# Side-chain swaps in a nanobody against a peptidase A2 domain protein

A glycine, with no side chain to shield its backbone, sat in a strand at the binding site, surrounded by valines and charged residues. The target was the peptidase A2 domain-containing protein of a Chloroflexota bacterium, and the binder was a 117-residue nanobody.

Target sequence: MSSVEFGNGNRHELARLGPTIDAVVTPHHGNQTALRRFPALIDTGASETCIDAELAISLDLPAVDRQLISTPLGQDYILRYLARIELPDLNVGKVGSVPGVHLSEGGQYHRLLIGRDLLQDMVLAYDGPVGIGSLTIRL

Starting nanobody: QVQLQESGGGLVQAGGSLRLSCAASGSISSDTVLGWYRQAPGKQRELVAVIVDEHTYYADSVKGRFTISRDNAKNTVYLQMDSLRPEDTAVYYCNAVGSNLPIKDYWGQGTQVTVSS

The predicted pose of the binder on its target:
Amino acid sequence: MSSVEFGNGNRHELARLGPTIDAVVTPHHGNQTALRRFPALIDTGASETCIDAELAISLDLPAVDRQLISTPLGQDYILRYLARIELPDLNVGKVGSVPGVHLSEGGQYHRLLIGRDLLQDMVLAYDGPVGIGSLTIRL
Amino acid sequence: QVQLQESGGGLVQAGGSLRLSCAASGSISSDTVLGWYRQAPGKQRELVAVIVDEHTYYADSVKGRFTISRDNAKNTVYLQMDSLRPEDTAVYYCNAVGSNLPIKDYWGQGTQVTVSS
Repeated sequence: MSSVEFGNGNRHELARLGPTIDAVVTPHHGNQTALRRFPALIDTGASETCIDAELAISLDLPAVDRQLISTPLGQDYILRYLARIELPDLNVGKVGSVPGVHLSEGGQYHRLLIGRDLLQDMVLAYDGPVGIGSLTIRL
Repeated sequence: QVQLQESGGGLVQAGGSLRLSCAASGSISSDTVLGWYRQAPGKQRELVAVIVDEHTYYADSVKGRFTISRDNAKNTVYLQMDSLRPEDTAVYYCNAVGSNLPIKDYWGQGTQVTVSS
């Protein structure tokens, strides 16, 4: 069974930052020159895994659709990008169309949100008093 | 394990049409990313078209001329190529990528398309 730990025993820092793991994003097309790890937030509130729109643009990911979303200010459109997103410490991932959301533009640290589409095959343990947790594959 | 077999390539005059087929030897789900790539002599392999669920993507060089589609009952993905140009000459490869864990890439052997001027 693959497992990854997050947090460093600092309960305050885990509460502030949230459960964070590494992700790798590669273009689905073309040749890749280098693979970088990006901080990904484990987000049980997200129905699907999302990518930072600025990151998607910087990686030249194909924009494959527009998605109508509701915001407090009304309706707007975001783009969906074709991406290969991998969680290397778990040896799992997703390939497909993912929403591009404005994370870095909003000042957020994370470049990906890991949603329930990936989490549904995993066990999430969050030990708030200790400041540590784990994500374990259970297929 | 998925094996992919392309067919439908050949020689065609500029302005003509061809339809490429790619048959899979195993079940492919609707969330499998299916695509066509091409490689001309001396060039890198490039993406031509992708289909996943109801979404499609086309390289700018083929948009409006090529159409990707799938027939889940026949386990086959198609590339309809219209208004062919000499610069479309290449080996065309079928690609399937499952969203299952772990991610697996599957490639066909390729089929030659030659467009004469």

All structures and effects on binding were computed, and none was tested at the bench. Numbering runs sequentially along each chain and follows no antibody scheme.

At the start, the nanobody's CDR3 loop lay against that glycine, target G93, and its neighbors, and formed a salt bridge with target R84. CDR2 met target P62, D65 and L82, while CDR1 and the framework covered target H28 and H29. Each design was built on the best one so far, the current lead.

## Design 1: P102R

The P102R variant's affinity was estimated to be higher than that of the starting nanobody. In CDR3, proline had only grazed target N91, and arginine likewise just brushed target N91 and V92. Next door, however, binder L101 gained a backbone-to-backbone hydrogen bond with target G93. Removing the rigid proline may have let the loop settle against the strand. This design became the current lead.

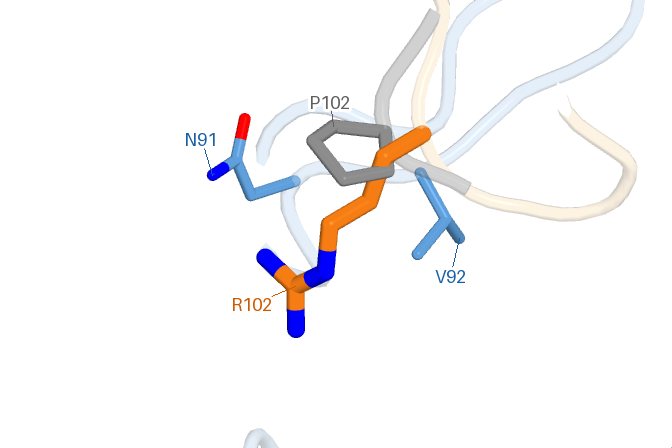
P102R beside target N91 and V92, with the old side chain gray, the new one orange and target residues blue. Throughout, dashed lines are the polar contacts of just the one model drawn; only those that persist from model to model count as bonds in the text.

## Design 2: N95R

Following N95R, the complex was predicted to be less stable. At the base of CDR3, asparagine had scarcely reached target H28, whereas arginine rested against it and hydrogen-bonded to its backbone. The swap also put a positive charge near target R84, and repulsion plausibly outweighed the new contacts. It was dropped.

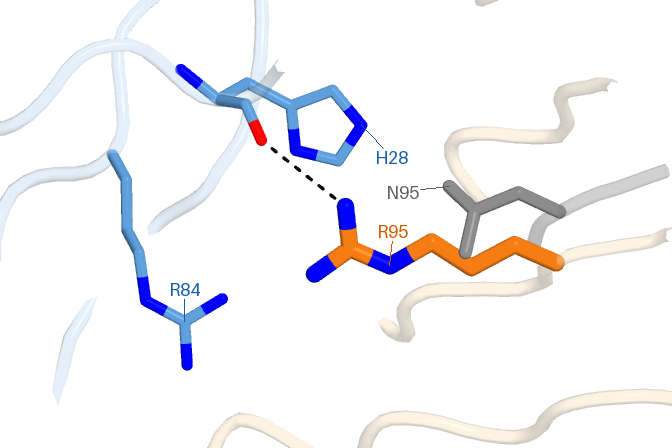
N95R with target H28 and R84.

## Design 3: L101M

Next came L101M, in CDR3. Predicted affinity: about the same. Methionine kept leucine's contacts with target V92 and D121 and the backbone bond to target G93, and also reached target L118. One flexible hydrophobic side chain apparently stood in for another, and the current lead kept leucine.

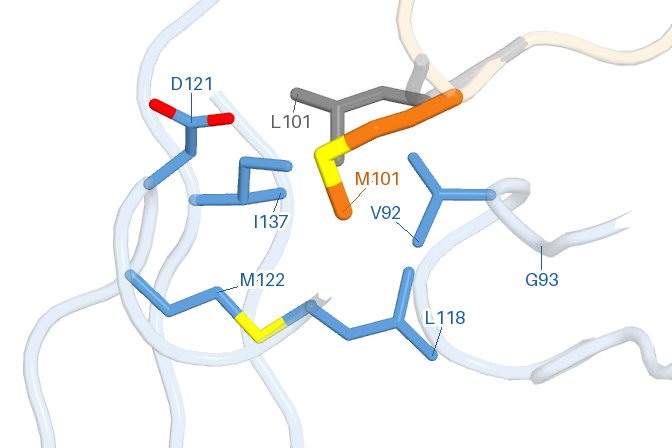
L101M among target V92, G93, L118 and D121.

## Design 4: Y57L and D105E

If Y57L and D105E were made together, the modeling suggested, binding would probably improve. In CDR2, tyrosine had covered target P62 and V64, while leucine retained only P62. In CDR3, glutamate gave up aspartate's salt bridge to target R84, leaving glancing contacts. Meanwhile, binder H55 gained a hydrogen bond to the backbone of target V64, so CDR2 may have found a closer fit. Neither swap could be credited alone, and both were carried forward.

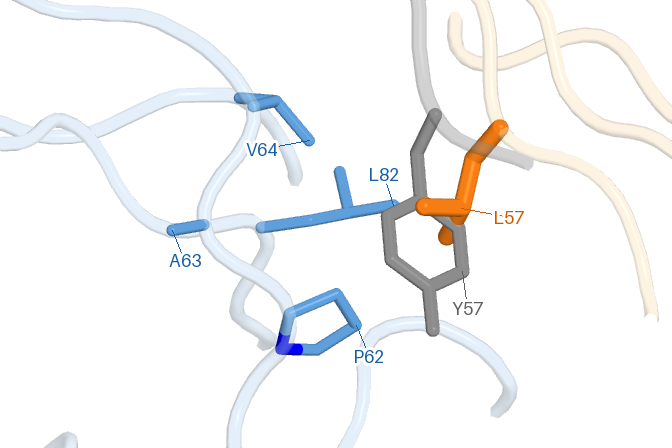
Y57L near target P62, V64 and L82.

## Design 5: V52G and S99R

When introduced into the current lead, V52G and S99R severely impaired predicted binding. V52, in CDR2, had lightly touched target L82, and S99, in CDR3, had hydrogen-bonded to the backbone of target G93 and V95. The variant could not be placed reliably on the target, so its contacts were unknown. Arginine may have been too large for serine's niche, or glycine may have loosened CDR2. Neither was kept.

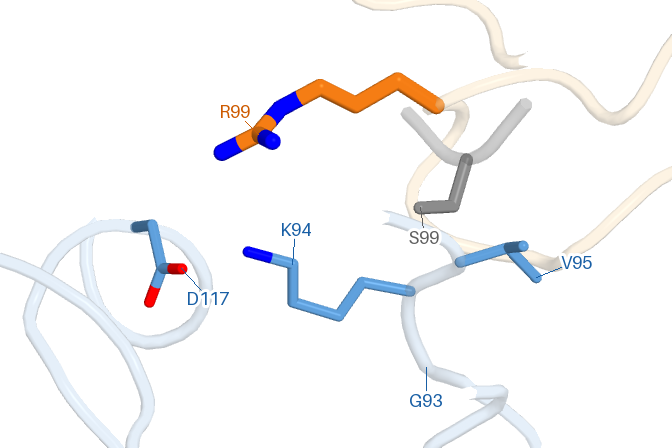
S99R with target G93, K94, V95 and D117.

## Design 6: S99Y and E105H

For the CDR3 pair S99Y and E105H, the computed consequence was weaker binding. Tyrosine traded serine's bonds to target G93 and V95 for packing against target K94 and L118 and a bond to the backbone of target D117. Histidine, like glutamate, made only faint contact, and binder V33 lost its packing against target H28. The small serine probably suited the strand better, though the paired swaps left this unproven. Both were discarded.

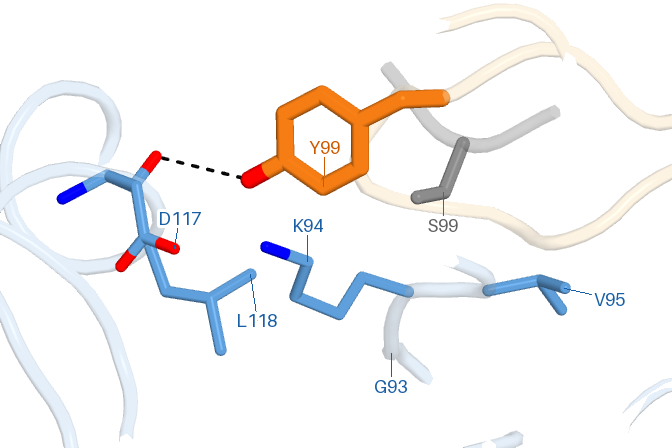
S99Y amid target G93, K94, V95, D117 and L118.

## Design 7: V33I and G98P

With V33I and G98P, affinity was estimated to be lower than that of the current lead. In CDR1, isoleucine kept valine's contacts with target H28 and V95 but lost target L82. In CDR3, proline lost glycine's light touch on target V95 and may have constrained the loop unfavorably. Binder E105 gained a salt bridge with target R84, which evidently did not compensate. The current lead stood.

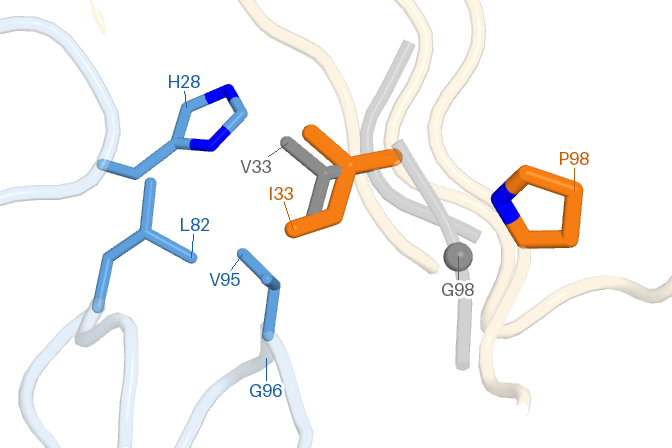
V33I and G98P near target H28, L82 and V95.

## Design 8: N100P and R102S

After N100P and R102S, both in CDR3, the modeled complex was less stable. Proline lost asparagine's slight contact with target D121, and serine lacked the hydrogen bond that arginine by now made to the backbone of target N91. The bonds from binder L101 to target G93 and from binder H55 to target V64 also vanished. As in the starting nanobody, a proline beside L101 may have hindered backbone pairing. Both swaps were set aside.

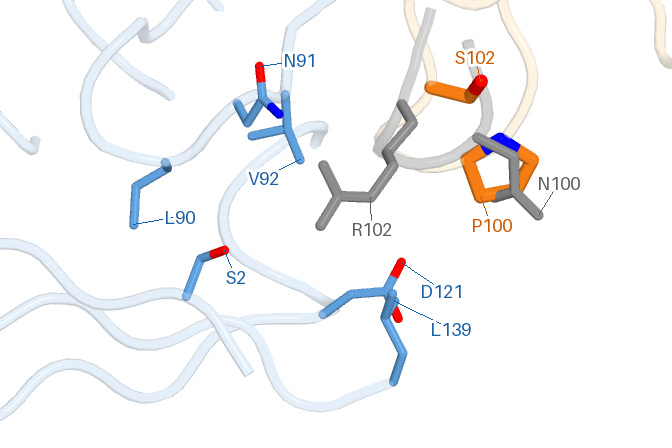
N100P and R102S with target N91, V92 and D121.

## Design 9: V50R, V97P and L101D

This design combined V50R in CDR2 with V97P and L101D in CDR3. Predicted affinity: much worse. Binder V50 had skimmed target H28 and L82, V97 had leaned on target V95, and L101 had nestled against target D121, I137 and L139. No trustworthy arrangement emerged for the variant. Charges in largely nonpolar surroundings, including an aspartate near target D121, were plausible culprits, as was the proline. None was retained.

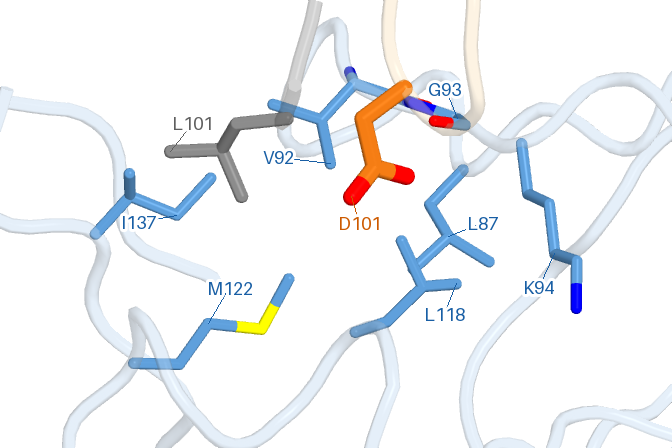
L101D, with the variant laid onto the earlier design's pose, near target V92, G93, L118 and I137.

## Design 10: I103L

Were I103L made, binding would probably be compromised, according to the prediction. At this CDR3 position, both residues touched target E86, G93 and K94, but leucine exchanged target R84 for V95. Binder H55 also lost its bond to the backbone of target V64. Since the two side chains differ only in branching, shape seemed to matter beyond hydrophobicity. Isoleucine stayed.

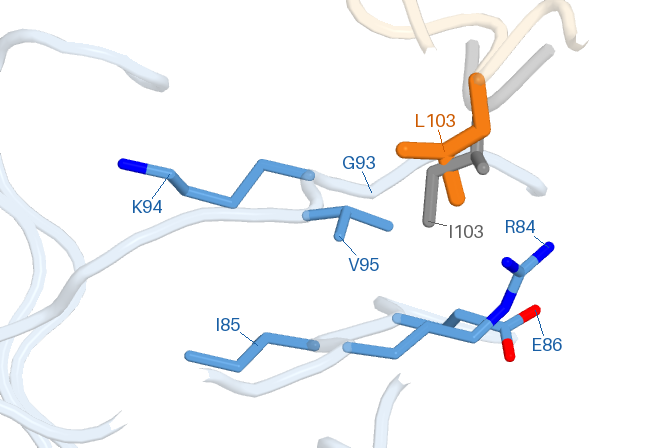
I103L against target R84, E86, G93, K94 and V95.

## Design 11: H55Y and R102F

Introduced together, H55Y and R102F had little effect on predicted binding. In CDR2, tyrosine lost histidine's hydrogen bonds to target V64 and D65 but still lay against both, and extended to target R80 and S97. In CDR3, phenylalanine replaced arginine's bond to target N91 with packing against target V92 and L139. Added surface contact may have balanced the lost hydrogen bonds. The current lead was unchanged.

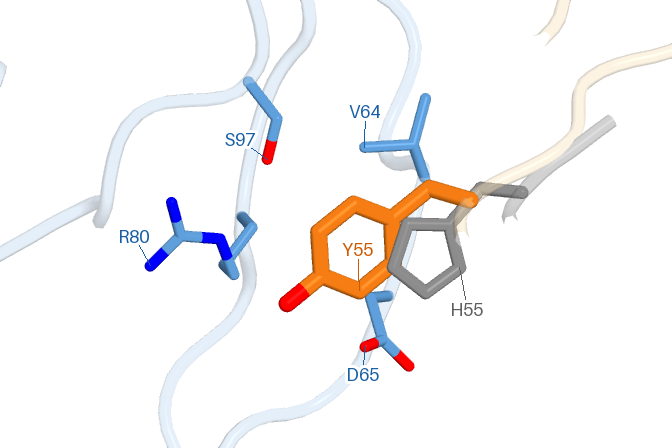
H55Y with target V64, D65, R80 and S97.

## Design 12: V33I and L101Y

The expected result of V33I with L101Y was poorer binding. Isoleucine matched valine's contacts this time. Tyrosine preserved the backbone bond to target G93 and added hydrogen bonds to target L118 and D121, but lost target L139. Elsewhere, binder E105 gained a salt bridge to target R84, while binder H55 lost its bond to target V64. These contacts did not readily explain the decline. V33I had now appeared in two weaker designs, though never alone, and neither swap was adopted.

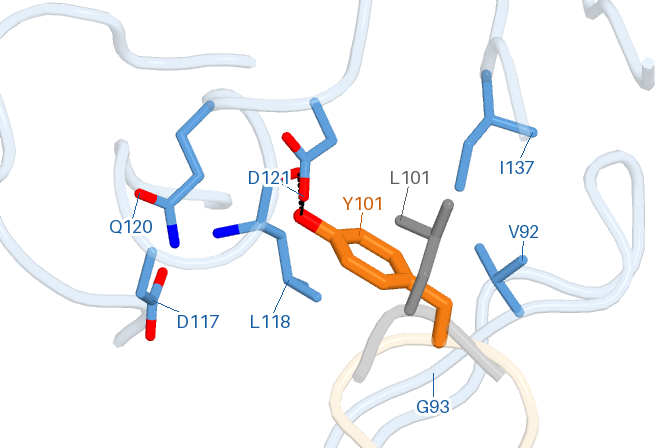
L101Y among target V92, G93, L118, D121 and I137.

## Design 13: H55Y, V97I and G98I

The affinity of the H55Y, V97I and G98I variant was estimated to exceed that of the current lead. Tyrosine again gave up histidine's hydrogen bonds and spread over target V64, D65, R80 and S97, this time bonding to R80. Binder I97 kept valine's contact with target V95 and added target H28, while I98 made no lasting contact. Binder V50 settled against target L82, and binder V33 left target H28.

Because H55Y had earlier been part of a neutral pair, the isoleucines may have helped by filling space or stiffening CDR3, but no design isolated them. All three swaps entered the current lead.

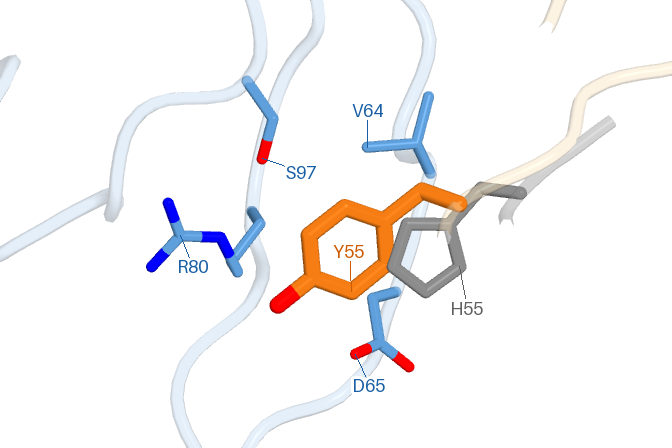
H55Y beside target V64, D65, R80 and S97.

## Design 14: L57Y and I103H

Following L57Y and I103H, the complex was computed to be less stable. The restored CDR2 tyrosine touched target P62 and L82, where leucine had touched P62 and V64. Histidine kept target R84 and V95 but lost isoleucine's contacts with target E86 and G93. Binder S99 and R102 gained some packing, while binder Y55 lost target S97. A flat, polar ring may have fitted isoleucine's place poorly, although the tyrosine could also have contributed. Both swaps were rejected.

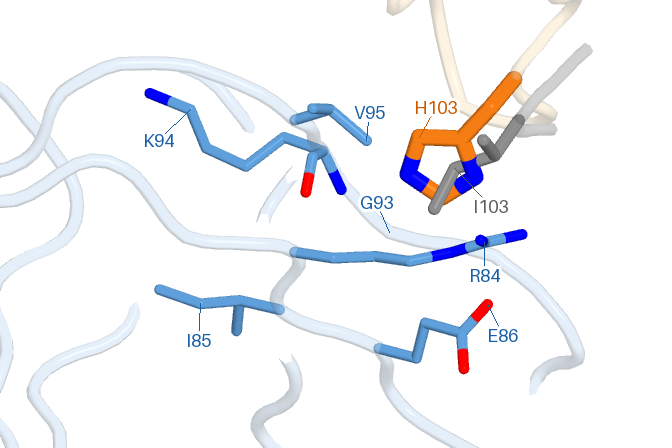
I103H near target R84, E86, G93 and V95.

## Design 15: S30D and Y55S

Here the swaps were S30D and Y55S. Predicted affinity: improved. Neither serine nor aspartate at position 30, in CDR1, made sustained contact with the target. At position 55, serine shed tyrosine's contacts with target R80 and S97 and hydrogen-bonded to target D65 and the backbone of V64, as histidine once had. A compact polar side chain may have made those bonds with less crowding, though an indirect effect of S30D remained possible. Both were kept.

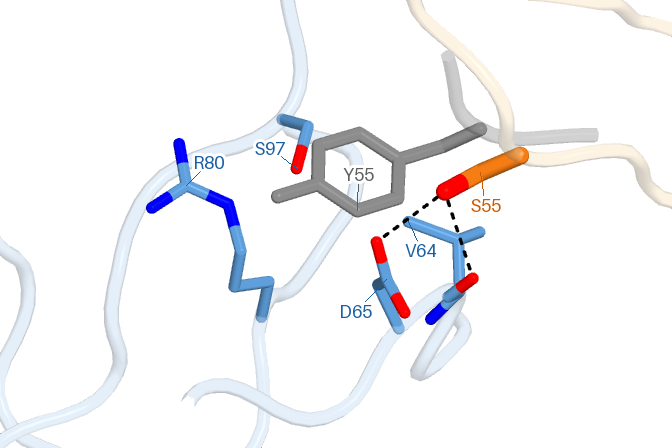
Y55S with target V64, D65, R80 and S97.

## What the predictions favored at this site

Design 15 was the best overall, with predicted binding far better than at the start and a confidently modeled interface. Relative to the starting nanobody, it carried S30D, H55S, Y57L, V97I, G98I, P102R and D105E.

Final sequence: QVQLQESGGGLVQAGGSLRLSCAASGSISDDTVLGWYRQAPGKQRELVAVIVDESTLYADSVKGRFTISRDNAKNTVYLQMDSLRPEDTAVYYCNAIISNLRIKEYWGQGTQVTVSS

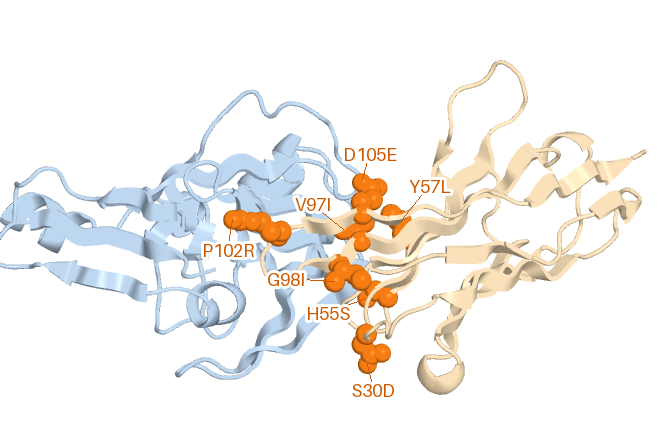
The whole final complex, with the target pale blue, the binder pale orange and side chains that differ from the start as orange spheres.

The predictions favored a CDR3 lying closely along target residues N91 to V95. On the binder, that meant a small hydrogen-bonding serine at 99, leucine or methionine at 101 with its backbone paired to target G93, and arginine over proline at 102. Beta-branched hydrophobic side chains suited 97 and 103, where even replacing I103 with leucine was costly.

In CDR2, the favored combination placed leucine at 57 against target P62 and serine at 55 beside target V64 and D65, although position 55 also accepted rings. Binder V33, Y37 and V50 completed the interface, and a salt bridge to target R84 appeared dispensable.

The models argued against a positive charge at binder position 95, near target R84. With less certainty, since these swaps came in groups, they also disfavored bulk at 99, new prolines in CDR3, and charges at the hydrophobic positions 50 and 101.